The starting design is a nanobody modelled against a T9SS type A sorting domain-containing protein from Reichenbachiella sp., possibly just one domain of it. All structures and outcomes here are computed, and none has been confirmed by experiment.

Target: VNNQDLDRAQLYPNPVEQTLHLKPEASMMGAIQVYIFKESGKIVETTALHKTYLTQVFEIDVQNLNRGLYFVKMINDNTTATFKMSKE

Starting nanobody: QVQLVESVGGLVQPGDSLRLSCAASGPTSSILSTAWFRQVPGKEREFVSHIADRDFALYADSVEGRFTISRDSAKRTVYLQMNTLAPEDTAAYYCAARLRTKRAYSIDDGGYSWGQGTLVTVSS

A model of the two together, with the target as the first chain:
């Protein structure tokens, strides 16, 4: 894996059943707001992460979400990243 | 409350393999993920491996390619297969279960229910 791959934000597994893993891009540090929403824009979950090192991975409990297609948005002061997530 | 019981570790030679098991009992539906950590006396516990739903696994760089985490859900047991063991792998190994008490965790953060630990010694 090259340095560009290590800098990219990642979401896995996809599809997910219970435990979603988020690896924010290396430069996205500190307080990160996470929104999970439906295609309609309806927000179904929010949570906050606190990233303290470059390669940090977070696990998020999504057991209570219904099956379907979702979008996951990560935001800090400077950047945003959005992912499609298929919940089973 | 969730209880974790690790298998007996052992004394092995460099290059040997060893398989650890971690049997969970109690309300195991409360477990978000299961991990292995290790600790050398005088040092902080270090993340080794993690397994979650769909057997999605992550590994510390120091063990990737040599160790494999797996699960037998019917037996409520998580395994750590340790291949190509070296003296630097000598440590107390702890099984840990992440309970659903918060929405989100850093993968190497606290918030685990811990087993008692089991000693693995790789002779030099």

Residues are numbered sequentially along each chain, without an antibody scheme. The nanobody's CDR3 loop runs along a target strand, its Arg103, Tyr105 and Ile107 forming backbone hydrogen bonds with target Asp61, Glu59 and Val57. CDR1 sits over target Thr19 and Glu59, while CDR2 reaches target Tyr12, His21 and the stretch from Glu17 to Thr19.

Each candidate makes one substitution in the template, the best nanobody so far, and is compared with it.

## Candidate 1

What does Leu32Phe do in CDR1?

Prediction: It is predicted to be harmful. Leu32 rests against target Thr19, Glu59 and Asp61, and its backbone hydrogen-bonds to Thr19. Phenylalanine leaves the binding position uncertain, perhaps because a rigid ring fits this space poorly. Leucine stays.

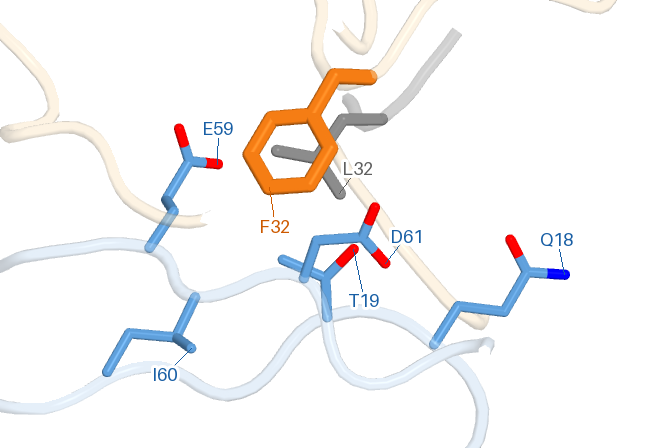
Leu32Phe near target Thr19, Glu59 and Asp61, with the old side chain gray, the new one orange and target residues blue. These views use one predicted model apiece and draw its polar contacts as dashes; the description keeps to bonds found in a majority of the models.

## Candidate 2

How does Arg98Asp, in CDR3, fare?

Prediction: Predicted binding is much weaker. Arg98 forms a salt bridge with target Glu59. Aspartate is shorter and shares that partner's negative charge, so attraction is probably lost. No reliable complex emerges, and arginine stays.

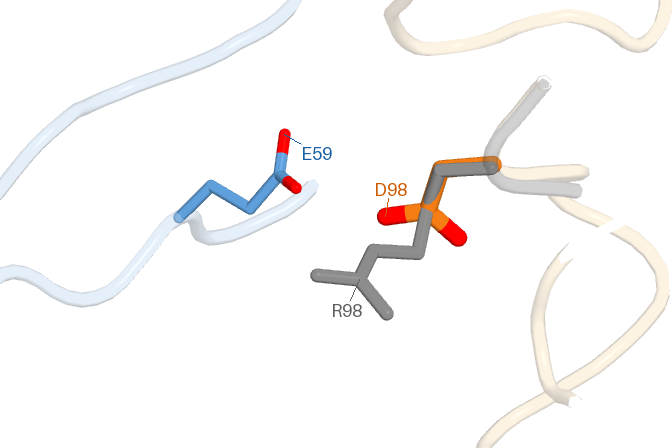
Arg98Asp overlaid on the template's pose, beside target Glu59.

## Candidate 3

What follows from Asp53Gly in CDR2?

Prediction: The candidate comes out behind in the prediction. Asp53 hydrogen-bonds to the target backbone at Glu17, Gln18 and Thr19, and to the Thr19 side chain. Glycine removes a like charge near Glu17, but also the carboxylate available for bonding, which seems to matter more. Its placement is uncertain, and aspartate remains.

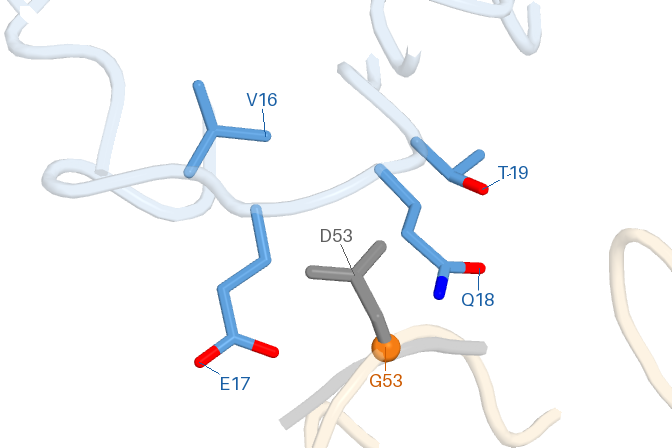
Asp53Gly beside target Glu17, Gln18 and Thr19.

## Candidate 4

How does Leu32Tyr compare?

Prediction: It is expected to reduce affinity. Tyrosine offers a hydroxyl to the polar target residues around Leu32, yet yields no dependable pose. Both aromatics tried here fall behind, suggesting that leucine's smaller, flexible shape fits better. The template stands.

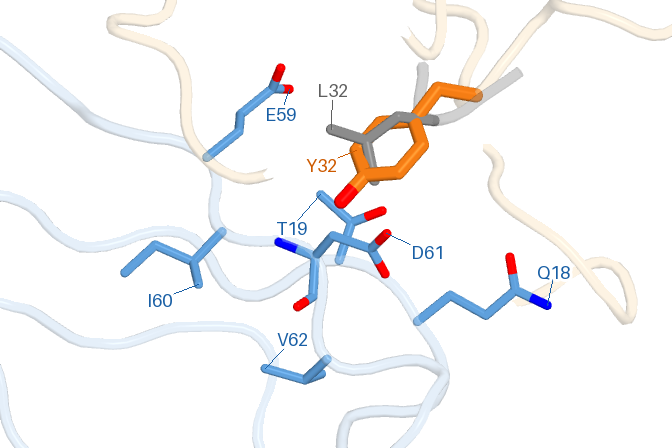
Leu32Tyr near target Thr19, Glu59 and Asp61.

## Candidate 5

What is the effect of Ala104Asn in CDR3?

Prediction: It is predicted to weaken binding. Ala104 only grazes target Thr47, Leu49, Glu59 and Ile60. The larger, polar asparagine may sit badly in this partly hydrophobic spot, though the model is too uncertain to show it. Alanine is kept.

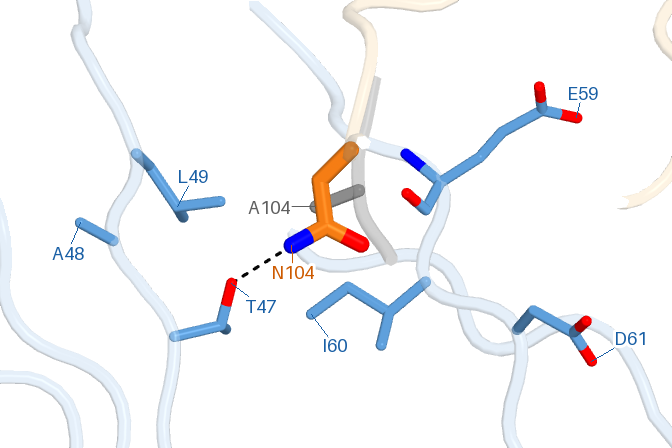
Ala104Asn near target Thr47, Leu49, Glu59 and Ile60.

## Candidate 6

What happens with Ala52Thr in CDR2?

Prediction: The candidate falls far behind in the prediction. Ala52 nestles against target Thr19, where a branched threonine plausibly lacks room. The nanobody no longer settles convincingly on the target, so alanine stays.

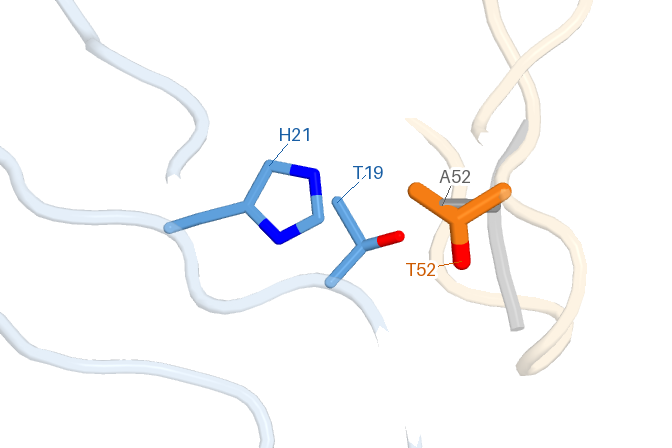
Ala52Thr overlaid on the template's pose, near target Thr19 and His21.

## Candidate 7

How does Ser33His perform in CDR1?

Prediction: It is predicted to be very harmful. Ser33 hydrogen-bonds to target Glu59. Histidine can donate a hydrogen bond too, but its ring probably cannot do so from a space suited to a small hydroxyl. The pose becomes unreliable, and serine is retained.

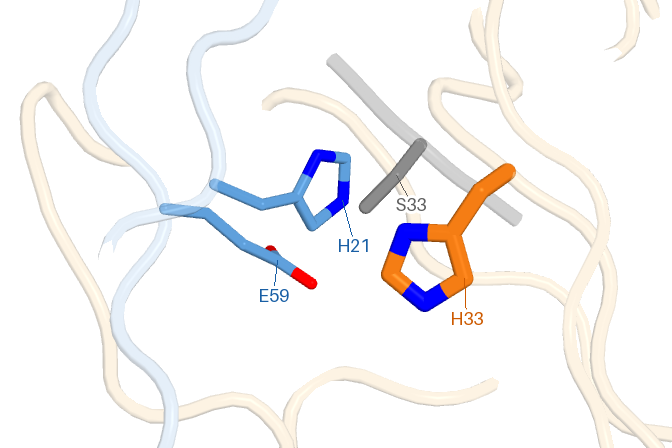
Ser33His near target His21 and Glu59.

## Candidate 8

What does Asp53Ala do?

Prediction: It is expected to reduce affinity sharply. Like glycine, alanine has no side-chain group to bond with target Glu17 through Thr19, and it gives no trustworthy pose. Both results point to the value of those bonds, though the contacts do not explain why alanine fares worse. Aspartate stays.

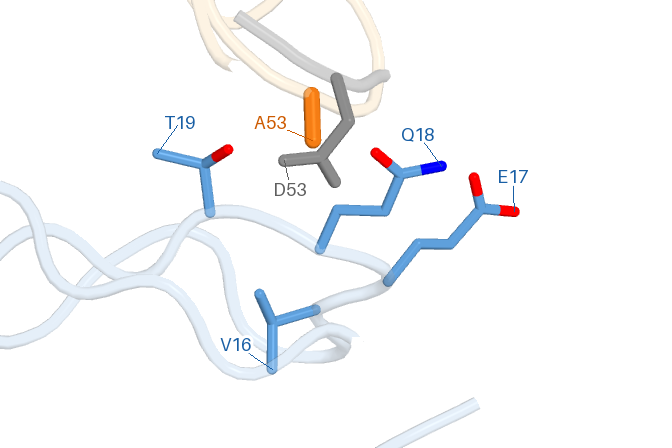
Asp53Ala overlaid on the template's pose, beside target Glu17, Gln18 and Thr19.

## Candidate 9

Where does Arg98Asn leave the design?

Prediction: Far behind, in the prediction, and without a settled pose. Neutral asparagine would not repel target Glu59, so losing arginine's positive charge and reach appears costly in itself. The template is unchanged.

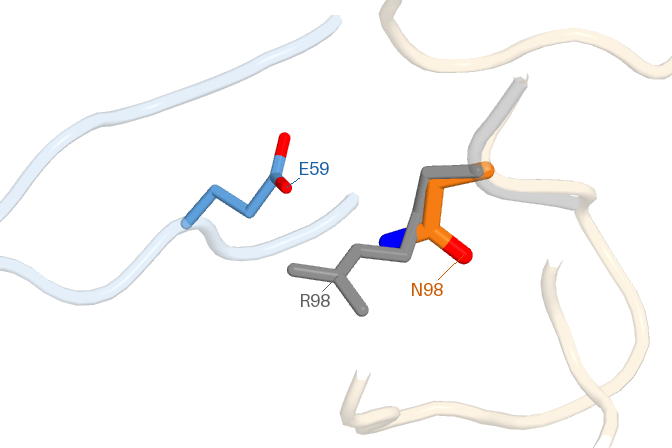
Arg98Asn overlaid on the template's pose, beside target Glu59.

## Candidate 10

What comes of Leu58Val in CDR2?

Prediction: Predicted binding is weaker. Leu58 makes a hydrophobic contact with target Val57. Valine is also nonpolar but may be too short to fill the gap. Its contacts cannot be read reliably, and leucine remains.

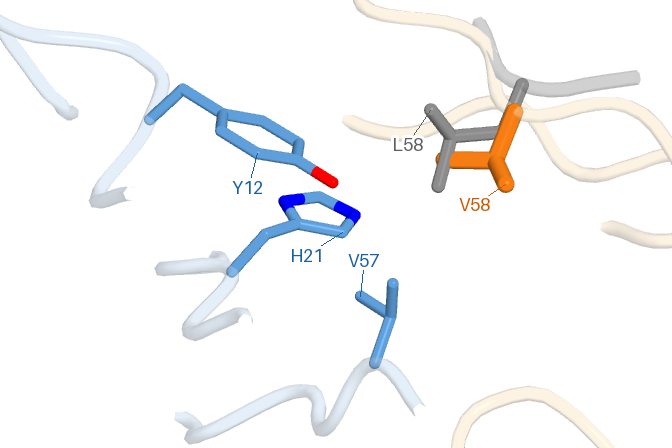
Leu58Val near target Tyr12, His21 and Val57.

## Candidate 11

How does Arg54Tyr fare in CDR2?

Prediction: It is predicted to be harmful. Arg54 lies against target Glu17 and forms salt bridges with it and Glu88. Uncharged tyrosine cannot pair with these acids in the same way, which may explain its uncertain docking. It is not carried forward.

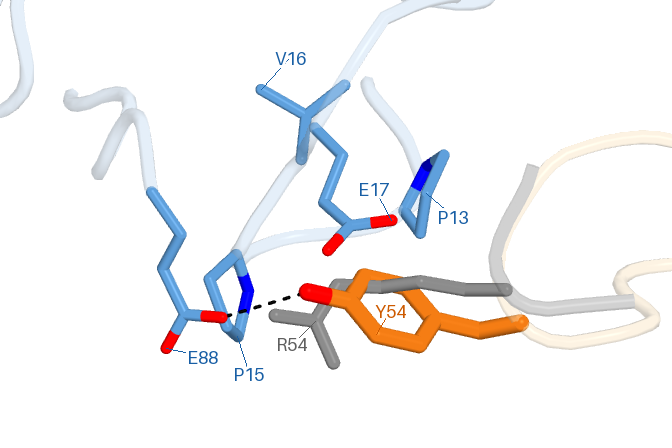
Arg54Tyr near target Glu17 and Glu88.

## Candidate 12

What is the effect of Thr101Ser in CDR3?

Prediction: It is expected to enhance affinity greatly, and this candidate becomes the template. Thr101 has no steady target contact, and serine only brushes target Asp61.

Elsewhere, the nanobody's Arg98 now rests against target Glu59 and its Ala104 against target Ile60, while its Ser106 hydrogen-bonds to the backbone of target Val57. The nanobody also loses hydrogen bonds from Asp53 to target Glu17 and from Arg100 to target Gln18, plus a salt bridge from Arg103 to target Glu45. Removing a methyl group may let the loop seat better, but these mixed changes do not clearly explain so large a gain.

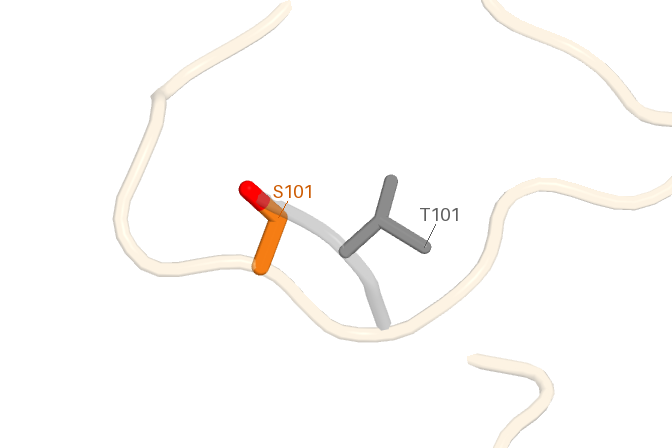
Thr101Ser, with no target residue close enough to be drawn.

## Candidate 13

What does Arg98His do in this template?

Prediction: It is predicted to weaken binding severely. Arg98 now both leans on target Glu59 and forms a salt bridge with it. Histidine, shorter and mostly neutral, gives no reliable pose. Every replacement tried here suggests a need for a long, positive side chain, and arginine stays.

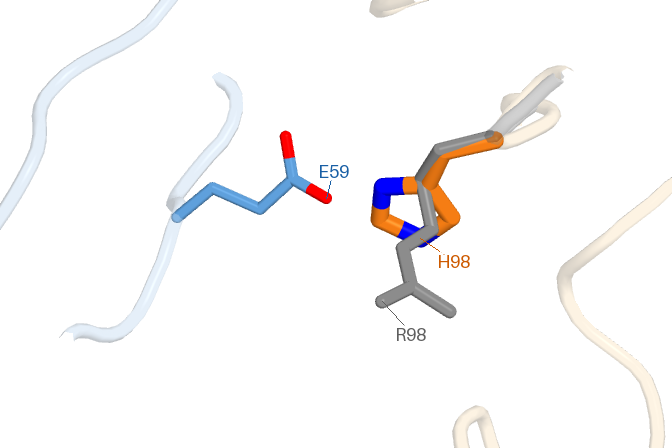
Arg98His overlaid on the template's pose, beside target Glu59.

## Candidate 14

How does Tyr112Trp, in CDR3, compare?

Prediction: Predicted binding is far weaker. Tyr112 has only marginal contact with target Glu59, which does little to explain the drop. The bulkier tryptophan might disturb the loop, but its pose is too doubtful to tell. Tyrosine is kept.

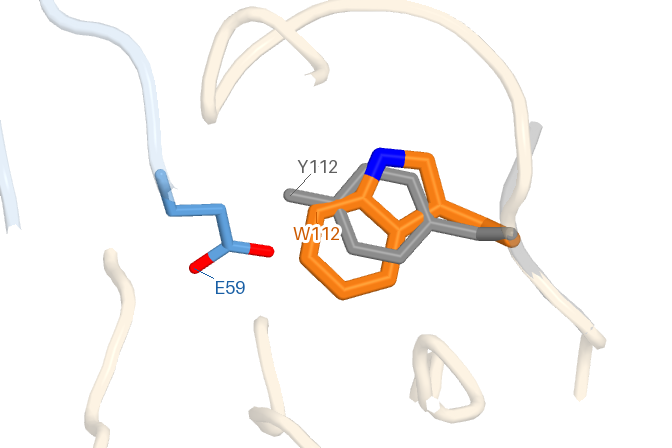
Tyr112Trp near target Glu59.

## Candidate 15

What follows from Arg54Lys?

Prediction: The candidate comes out ahead in the prediction and becomes the template. Lysine still lies against target Glu17 and keeps the salt bridge to target Glu88, though it loses the one to Glu17. Together with the tyrosine result, this suggests that positive charge suits the site. The contacts do not show why lysine beats arginine.

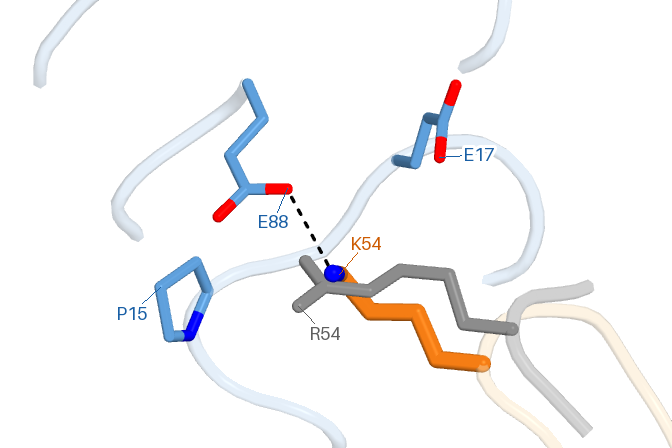
Arg54Lys near target Pro15, Glu17 and Glu88.

## Candidate 16

What happens with Arg103Gly in CDR3?

Prediction: It is predicted to be helpful and is carried forward. In the template, Arg103 only skims target Thr47 and Glu59; glycine does likewise and also grazes target Ile60. The nanobody's Ala104 gains a backbone hydrogen bond to target Thr47, while its Arg100 regains the bond to target Gln18 and loses one to target Asn64. Trading a long, little-used side chain for flexibility may let the loop settle closer.

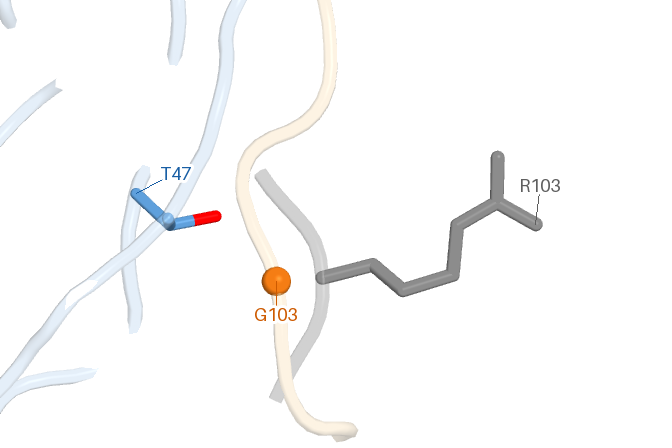
Arg103Gly near target Thr47.

## The final design

The best design combines Thr101Ser, Arg54Lys and Arg103Gly. Its predicted binding is far stronger than that of the starting nanobody, and its interface is modelled with confidence.

Final nanobody: QVQLVESVGGLVQPGDSLRLSCAASGPTSSILSTAWFRQVPGKEREFVSHIADKDFALYADSVEGRFTISRDSAKRTVYLQMNTLAPEDTAAYYCAARLRSKGAYSIDDGGYSWGQGTLVTVSS

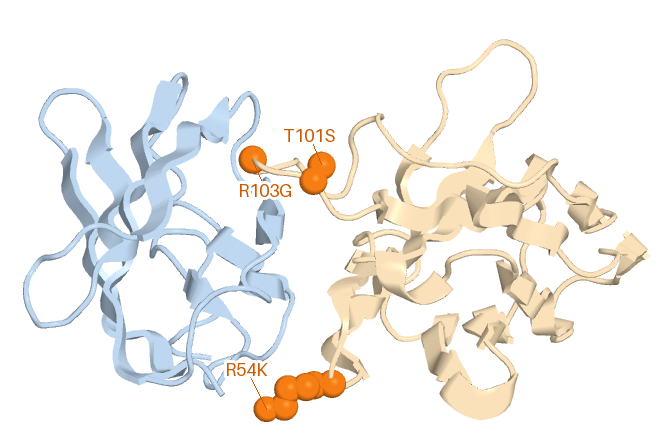
The final complex, with the target pale blue, the nanobody pale orange and side chains that differ from the start as orange spheres.

## What this target wants

The predictions favor positive charges facing the target's acids: Arg98 at target Glu59, Lys54 at target Glu88 and, though never varied, Arg100 at target Asp61. They also favor the nanobody's small Ser33 for hydrogen bonding to target Glu59, and its Asp53 for bonding to target Gln18 and Thr19.

Nonpolar positions appear sensitive to size. The predictions prefer leucine at nanobody positions 32 and 58, the latter ending up against target Tyr12, and alanine at 52 and 104. In CDR3, small residues are favored at 101 and 103, where direct contact is slight.

Other modelled contacts go untested. Nanobody Tyr105 and Ile107 pair with the target strand through their backbones, Phe56 covers target Tyr12, Pro13 and His21, and His50, Ser106 and Asp108 hydrogen-bond to target His21, Gln56 and Tyr53 respectively.

The predictions argue against extra bulk at nanobody positions 32, 33, 52, 104 and 112, shortening Leu58, stripping the carboxylate from Asp53, or giving up the positive charge at 54 or 98.